# Exploring substitutions in a minibinder for ribosomal protein uS2

The target is bacterial uS2, a protein of the small ribosomal subunit.

Target sequence: MMELSIVEFFEAGVHFGHKTRFWNPQMGQYIYQSRQGLHVIDLEQTIEQFSKALEFLGQLVLNGGRVIIVGTKWVAQQQVKETAVALDIPYVNYRWPGGMLTNFKTIRQSIKRLLELEDVLENQSATLKTKKERLQLEREVARLEQSFGGIKKMNTLPDAVIVLDVGNEKNAVKEANKLGIPVIGIVDTNNSPDGIDYLIPGNDDSYSAIKLYLKLFAEVIEEARRRRPDDADETVAVDAEHAVKIVRKSRKSSQPKKPIASSEADQAKPVEEPKEEKKEKKQVAKTEKKIEEKKKVVAKPKTTKKVSEK

The starting design is a helical minibinder of 69 residues.

Starting sequence: QKFDPKEIIKELEEKYKGDYEKMLKELVKLYKKYEKIYKGNPELKEEFKEFKKVFIEFYYEVLEKKLEQ

Predicted complex (target, then binder):
Amino acid sequence: MMELSIVEFFEAGVHFGHKTRFWNPQMGQYIYQSRQGLHVIDLEQTIEQFSKALEFLGQLVLNGGRVIIVGTKWVAQQQVKETAVALDIPYVNYRWPGGMLTNFKTIRQSIKRLLELEDVLENQSATLKTKKERLQLEREVARLEQSFGGIKKMNTLPDAVIVLDVGNEKNAVKEANKLGIPVIGIVDTNNSPDGIDYLIPGNDDSYSAIKLYLKLFAEVIEEARRRRPDDADETVAVDAEHAVKIVRKSRKSSQPKKPIASSEADQAKPVEEPKEEKKEKKQVAKTEKKIEEKKKVVAKPKTTKKVSEK
Amino acid sequence: QKFDPKEIIKELEEKYKGDYEKMLKELVKLYKKYEKIYKGNPELKEEFKEFKKVFIEFYYEVLEKKLEQ
Repeated sequence: MMELSIVEFFEAGVHFGHKTRFWNPQMGQYIYQSRQGLHVIDLEQTIEQFSKALEFLGQLVLNGGRVIIVGTKWVAQQQVKETAVALDIPYVNYRWPGGMLTNFKTIRQSIKRLLELEDVLENQSATLKTKKERLQLEREVARLEQSFGGIKKMNTLPDAVIVLDVGNEKNAVKEANKLGIPVIGIVDTNNSPDGIDYLIPGNDDSYSAIKLYLKLFAEVIEEARRRRPDDADETVAVDAEHAVKIVRKSRKSSQPKKPIASSEADQAKPVEEPKEEKKEKKQVAKTEKKIEEKKKVVAKPKTTKKVSEK
Repeated sequence: QKFDPKEIIKELEEKYKGDYEKMLKELVKLYKKYEKIYKGNPELKEEFKEFKKVFIEFYYEVLEKKLEQ
């Protein structure tokens, strides 16, 4: 487990929240103090929450899970791209296309179109008869690249979503929640924690803060990848409860029919062991509303350090 | 040497009295110095917890004073 140093968070300005009048009361438990109209975030809680998020992320990646990084605010755009490219993971750093997760089939068609148009421009330029035709194609490619450039290699839905500003990326959070995909999110004092499975209280406007978050995510992902057994893909079936299936790596393909308990290492998934899943599904289906566990997290009234407004 | 975090922080406070921005910067340097010492000696784990607690409380205290300016 990576050990987090609180001074790195102080140096990065993670503790500087938003102006007090824009705060979300559900974030009150994470506020240390309020001065000069600014909420100061309690970094001890940030580190505790970040450690939990990093532990989840590390276990996910160790088991072959896939993650996508989302940060479209201008201060995050370049950093998200650089981090994701270095890690070779999907990202969205300019614009989240509607239906990215909930209508992934259509998104794959848009990715295919982007790749086809790029091929035409690079390898089939002789088929472009006029300057107008070429210019229009270049504009279309540029437009598609803004939304889909970071997901060109994404063939399946991610197993988790990392969001650098939950308030700016509400659509990504909403889609992930609808599909039951865990969300790791940076939540500033003016944002709602609803729908964030691994909430990290922190500054979402500082270049330095975002750099620190991405550094920590990258370190955990890289460490988890180094620790994966070489034959882990063939034994992943043991983690069949994983929502998306950590089936053997060749699962990018194989869909064998039948469940062979643990004896066949490359068995697809046993049909969700009914009992356990039924219990969880029953609880979720029982409320069917949006996300009720997030509502319970909200009730935190106690011992909030009293905040002087102003 | 002595690992009395309250005394060490008090000396820093007297040295930079009134310059809260500089005090915060020196607090970070001080913490990094002692963090290395404690990490090099796993047997000092409990002492490090106490140092960390005192440091965090004082850091926020100084930050509060800086923001009041």

All the structures and binding effects described here are computed, and none has been measured.

The binder begins with its second and third helices against a largely hydrophobic patch formed by the target's Ile6, Val7, Phe10, Phe16, Tyr32 and Val40. Around that patch, the target's Glu3 and Glu11 form salt bridges with binder lysines, and its Arg35 pairs with binder glutamates. Each mutant is built on the running best, initially the starting design, and compared with it.

## Tyr60Lys

Judged against the running best, Tyr60Lys is predicted to diminish binding. The binder's Tyr60, on helix 3, rests against the target's Phe10, Tyr32 and Val40 and hydrogen-bonds to the backbone of Ile41 and Leu43.

The lysine mutant cannot be placed reliably on the target. A flexible, charged chain is probably a poor replacement for a ring that covers hydrophobic surface while holding a hydroxyl near the backbone. Tyr60 stays.

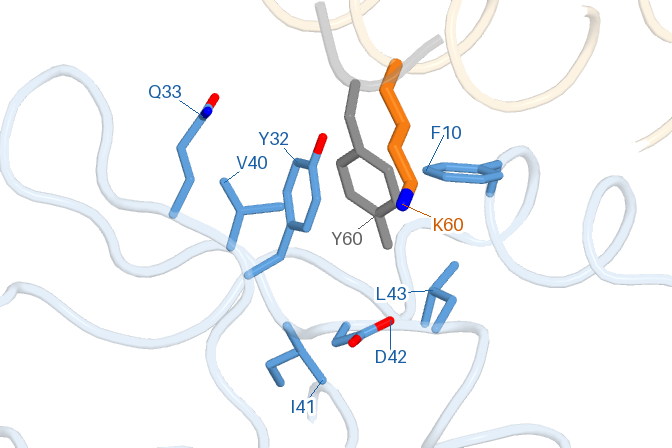
Tyr60Lys, with the old side chain in gray, the new one in orange, and target residues including Phe10, Tyr32, Val40, Ile41 and Leu43 in blue. Here and below, any dashes link polar atoms that lie close in one sampled model; only those that persist from model to model count as bonds in the text.

## Ile56Phe

The Ile56Phe form of the binder is expected to grip the target less tightly. Ile56, also on helix 3, lies against the target's Ile6 and Glu44. With phenylalanine there, no dependable bound arrangement emerges, perhaps because the ring is too bulky for the space. The substitution is dropped.

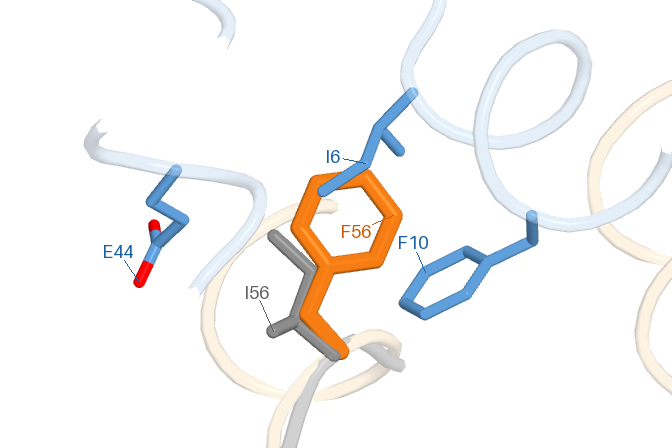
Ile56Phe laid onto the earlier design's pose, beside target Ile6, Phe10 and Glu44.

## Tyr59Asn

With Tyr59Asn, the modelled association seems to deteriorate. The binder's Tyr59 reaches from helix 3 to the target's Phe10, pairing aromatic rings. Asparagine is shorter and more polar and probably cannot cover that surface, though the mutant's placement is too uncertain to tell. The running best is unchanged.

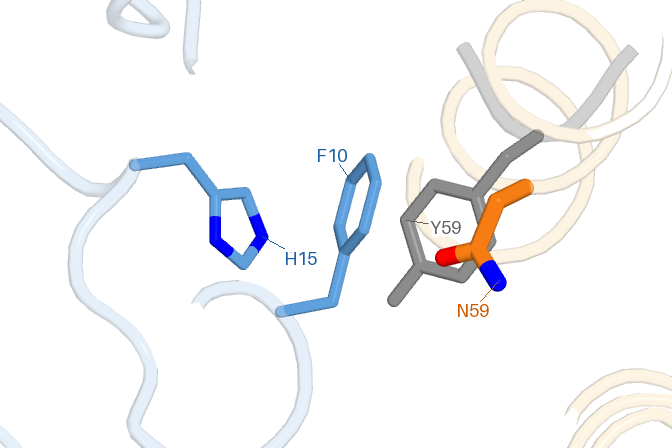
Tyr59Asn beside target Phe10 and His15.

## Tyr59Gly

Under Tyr59Gly, the interface is predicted to become weaker. Glycine offers no side chain to the target's Phe10, and its flexible backbone may also loosen the binder's helix. The bound geometry is again unclear, and tyrosine is kept.

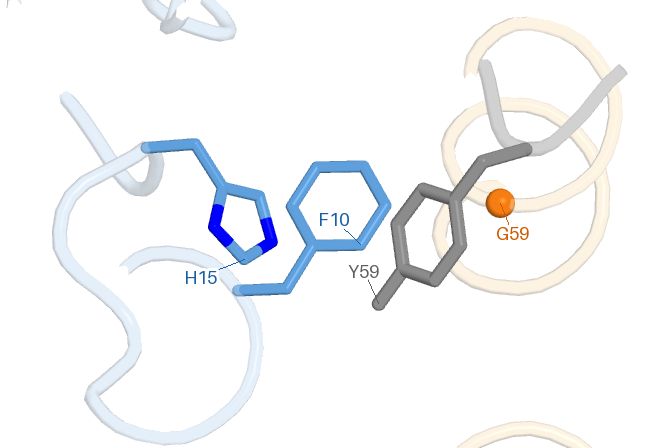
Tyr59Gly with target Phe10 and His15.

## Ile56Thr

As for Ile56Thr, the binder ends up binding better in the prediction. Threonine touches the target's Ile6 and Glu44 just as isoleucine does, so the contacts alone do not explain the gain.

Threonine keeps a branched shape but is smaller and carries a hydroxyl, which may suit a spot between hydrophobic and charged neighbours. That reading also fits the setback with the larger phenylalanine. This mutant becomes the running best.

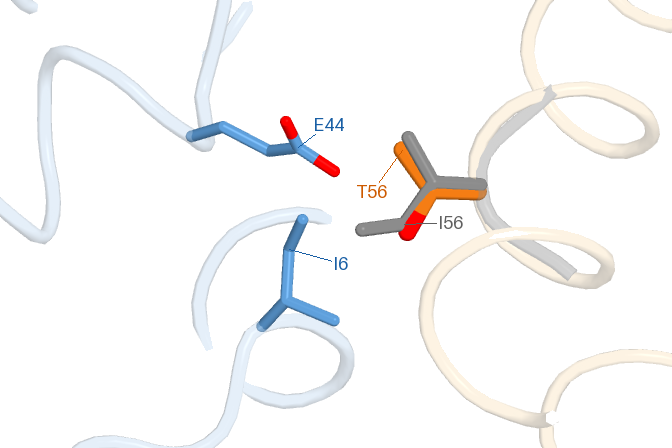
Ile56Thr beside target Ile6 and Glu44.

## Tyr59Asp

Compared with the running best, Tyr59Asp confers greatly diminished predicted binding. The ring that meets the target's Phe10 is gone, and the mutant has no trustworthy position on the target. As with asparagine and glycine, lost aromatic packing is a likely cause, and a negative charge beside a hydrophobic surface may add to the cost. Tyr59 remains.

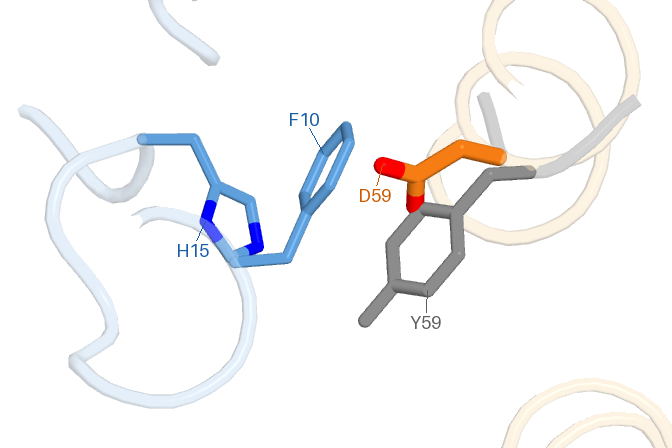
Tyr59Asp laid onto the earlier design's pose, with target Phe10 and His15.

## Glu35Tyr, Phe55Tyr and Leu63Met

The binder carrying Glu35Tyr, Phe55Tyr and Leu63Met is predicted to grip far less tightly. In the running best, Glu35 on helix 2 hydrogen-bonds to the target's Ser5. On helix 3, Phe55 meets target Val7 and Phe10, while Leu63 meets target Phe16 and Val40.

The mutant yields no convincing complex. Losing the hydrogen bond, burying a hydroxyl or reshaping the hydrophobic packing could each matter, but their effects cannot be separated. None of these substitutions is kept.

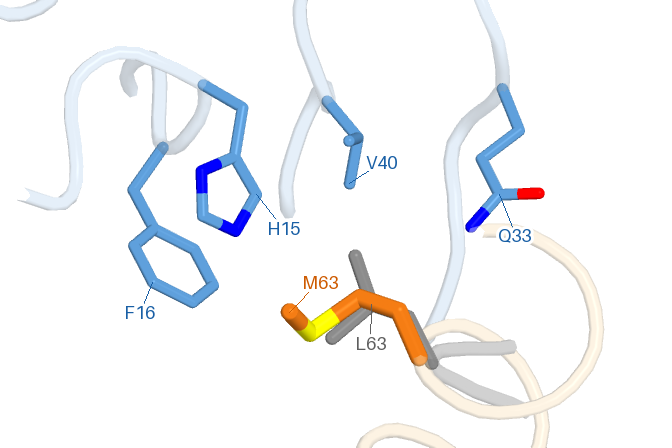
Leu63Met laid onto the earlier design's pose, near target His15, Phe16, Gln33 and Val40.

## Lys45Arg, Glu64Leu and Glu68Asp

With Lys45Arg, Glu64Leu and Glu68Asp, the computed association seems to improve. All lie on helix 3, where position 45 makes no lasting target contact before or after. Leu64 gives up glutamate's salt bridge to the target's Arg35 but lies against both that residue and Gln33. The shorter Asp68 preserves its position's salt bridge to Arg35. Elsewhere, binder Phe55 loses contact with target Phe10.

A nonpolar neighbour and an acidic partner may together suit arginine's long stem and charged tip, although no single substitution can take the credit. All three are carried forward.

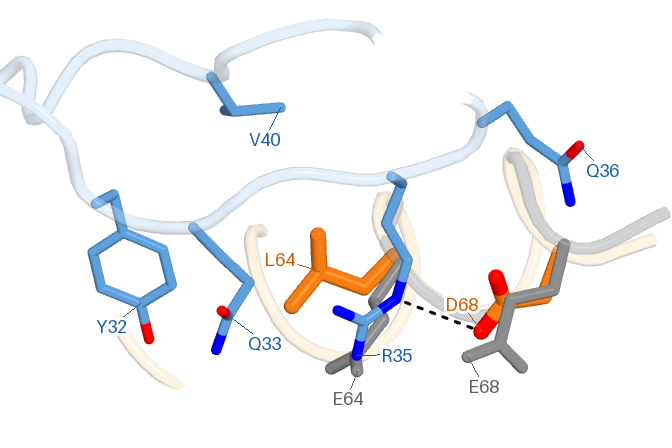
Glu64Leu and Glu68Asp with target Tyr32, Gln33, Arg35, Gln36 and Val40.

## Lys66Phe

Under Lys66Phe, the interface is expected to become stronger. Lys66, near the end of helix 3, has no consistent partner on the target. Phenylalanine settles against the target's Lys294, Val297 and Val298, on a helix far along the sequence from the original patch, and a backbone hydrogen bond links it to Lys294.

Other contacts appear too: binder Glu21 meets target Val297, binder Leu63 meets target Val298, and binder Lys52 forms a salt bridge with target Glu3. Trading a positive charge for a ring plausibly gives this lysine-rich target helix a better surface to rest its valines on. Phe66 joins the running best.

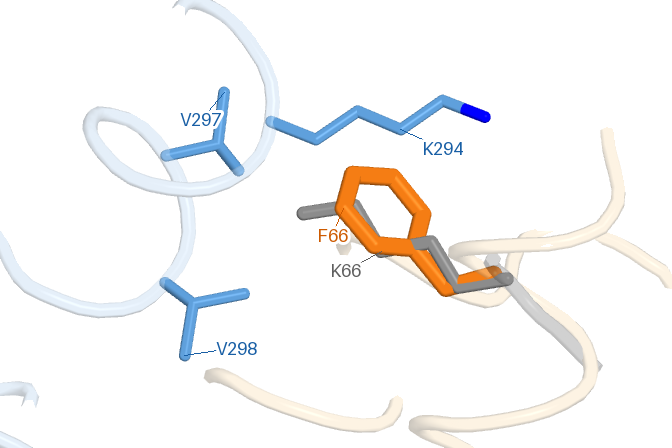
Lys66Phe, with the old binder laid onto the new pose, beside target Lys294, Val297 and Val298.

## Lys49Met

As for Lys49Met, the binder is predicted to bind about as well as before. Neither side chain at this helix 3 position engages the target steadily, which probably explains the indifference. The running best keeps Lys49.

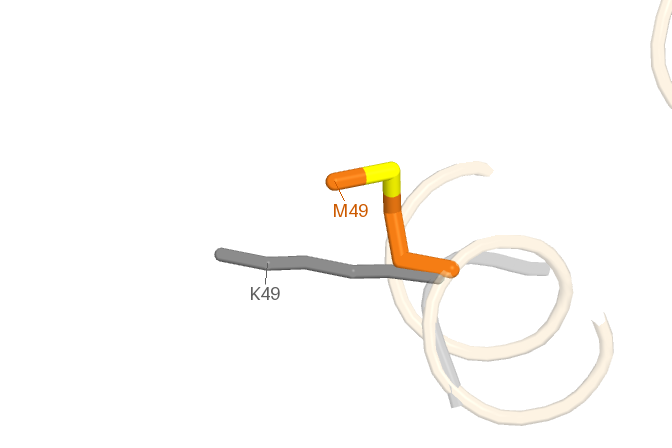
Lys49Met, with no target residue close enough to be drawn.

## Tyr59Gly on the updated binder

Judged against the current running best, Tyr59Gly sharply diminishes computed binding. Tyrosine's contact with the target's Phe10 disappears, and glycine makes no lasting contact in its place. Binder Tyr60 also loses Phe10, and binder Phe55 loses target Val7.

Binder Val28 picks up a contact with Phe10, apparently without compensating. These shifts suggest that Tyr59 supports its neighbours' packing as well as supplying its own, and it is retained.

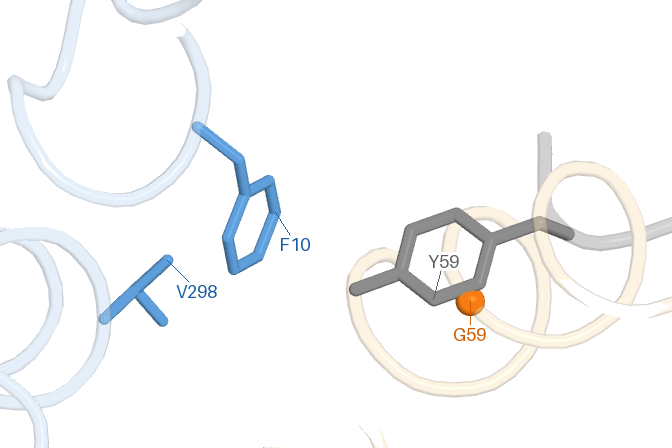
Tyr59Gly with target Phe10 and Val298.

## Leu24Gln

The Leu24Gln form is modelled as gripping the target less tightly. Leu24, on helix 2, only grazes the target's Val298, and glutamine has no steady partner. The losses spread further: binder Glu21 and Leu63 part from target Val297 and Val298, respectively, and binder Phe66 loses its backbone hydrogen bond to Lys294.

Leucine may therefore help shape the surface that receives this target helix, a role less suited to a polar amide. Leu24 stays.

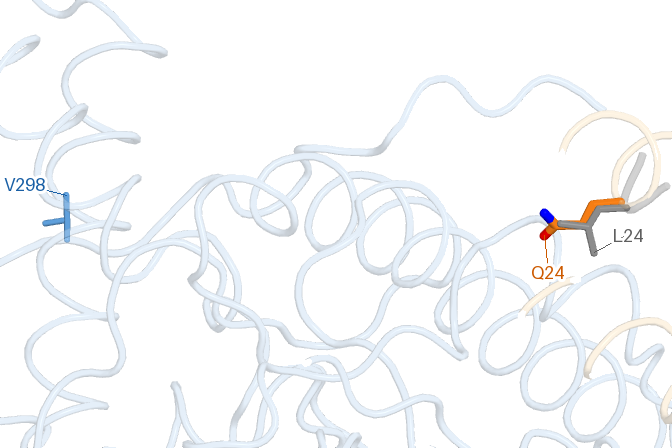
Leu24Gln beside target Val298.

## Asp68Gly

With Asp68Gly, the predicted association seems to hold. In the running best, Asp68 at the end of helix 3 lies against the target's Arg35 and forms a salt bridge with it. Glycine merely brushes target Gln36 and Lys294, while binder Leu67 gains contact with target Phe16.

The salt bridge may contribute little, or the new packing may offset its loss. The running best keeps Asp68.

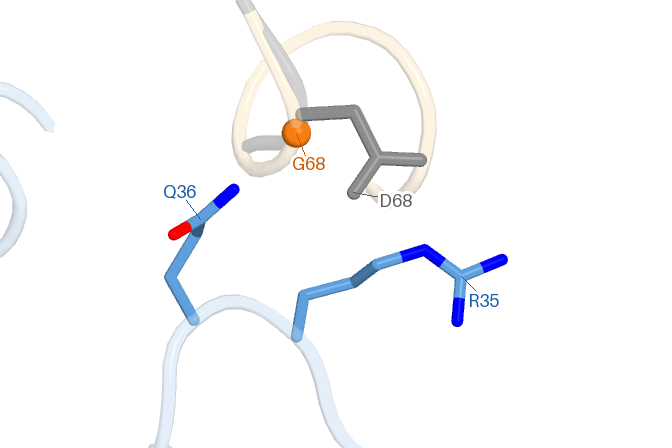
Asp68Gly beside target Arg35 and Gln36.

## Val28Trp, Leu64Ile and Phe66Tyr

Under Val28Trp, Leu64Ile and Phe66Tyr, the interface is predicted to become much weaker. Beforehand, Val28 on helix 2 sits against target Val7 and Glu11. Binder Leu64 touches target Tyr32, Gln33 and Arg35, and binder Phe66 meets target Lys294, Val297 and Val298.

How the mutant would sit is uncertain. Tryptophan may crowd the interface, isoleucine branches closer to the backbone, and tyrosine adds a polar group near the valines, but any of them could be responsible. All are set aside.

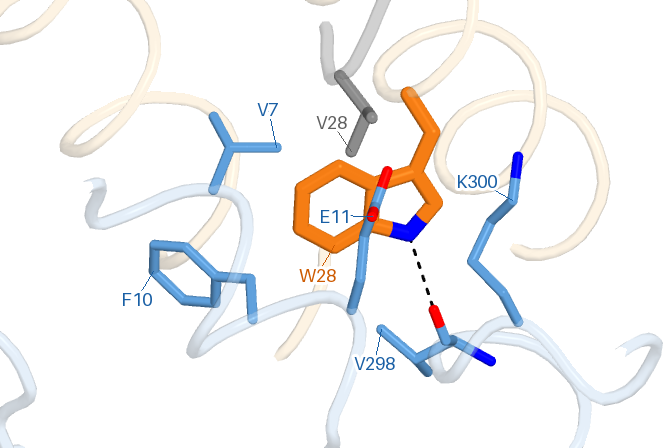
Val28Trp with target Val7, Phe10, Glu11, Val298 and Lys300.

## The final design

The overall best carries Lys45Arg, Ile56Thr, Glu64Leu, Lys66Phe and Glu68Asp. It is predicted to bind far better than the starting design, and its interface is modelled with confidence.

Final sequence: QKFDPKEIIKELEEKYKGDYEKMLKELVKLYKKYEKIYKGNPELREEFKEFKKVFTEFYYEVLLKFLDQ

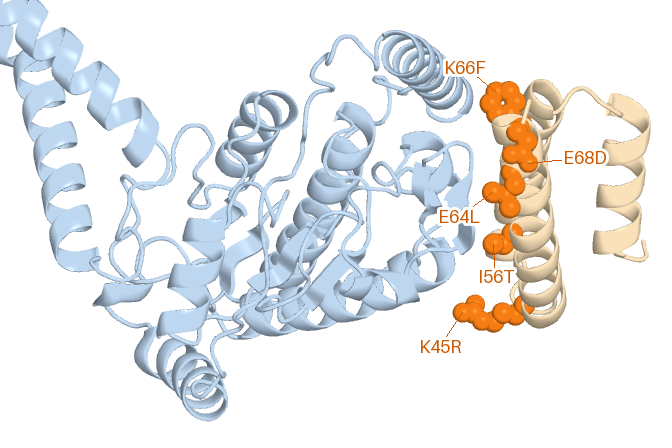
The whole final complex, with the target in pale blue, the binder in pale orange, and side chains that differ from the start as orange spheres.

## What this target wants from a binder

The predictions favor aromatic side chains around the target's Phe10: binder Tyr59 for packing, and Tyr60 for both packing and hydrogen bonds to the target backbone. Binder Val28, Tyr31 and Phe55 cover the target's Val7, and compact threonine is the preferred residue among those tried at binder position 56.

They also favor phenylalanine at binder position 66, facing target Lys294, Val297 and Val298, with hydrophobic Leu24 apparently supporting that surface. Near the target's Arg35, binder Leu64 and Asp68 belong to a favorable combination, although the acid appears dispensable.

The changes to avoid, by these predictions, are small or charged replacements for the central tyrosines, a bulky ring at position 56 and a polar residue such as glutamine at position 24. Both mutants that alter several hydrophobic contact residues at once also fare very poorly, so those positions are better explored one at a time.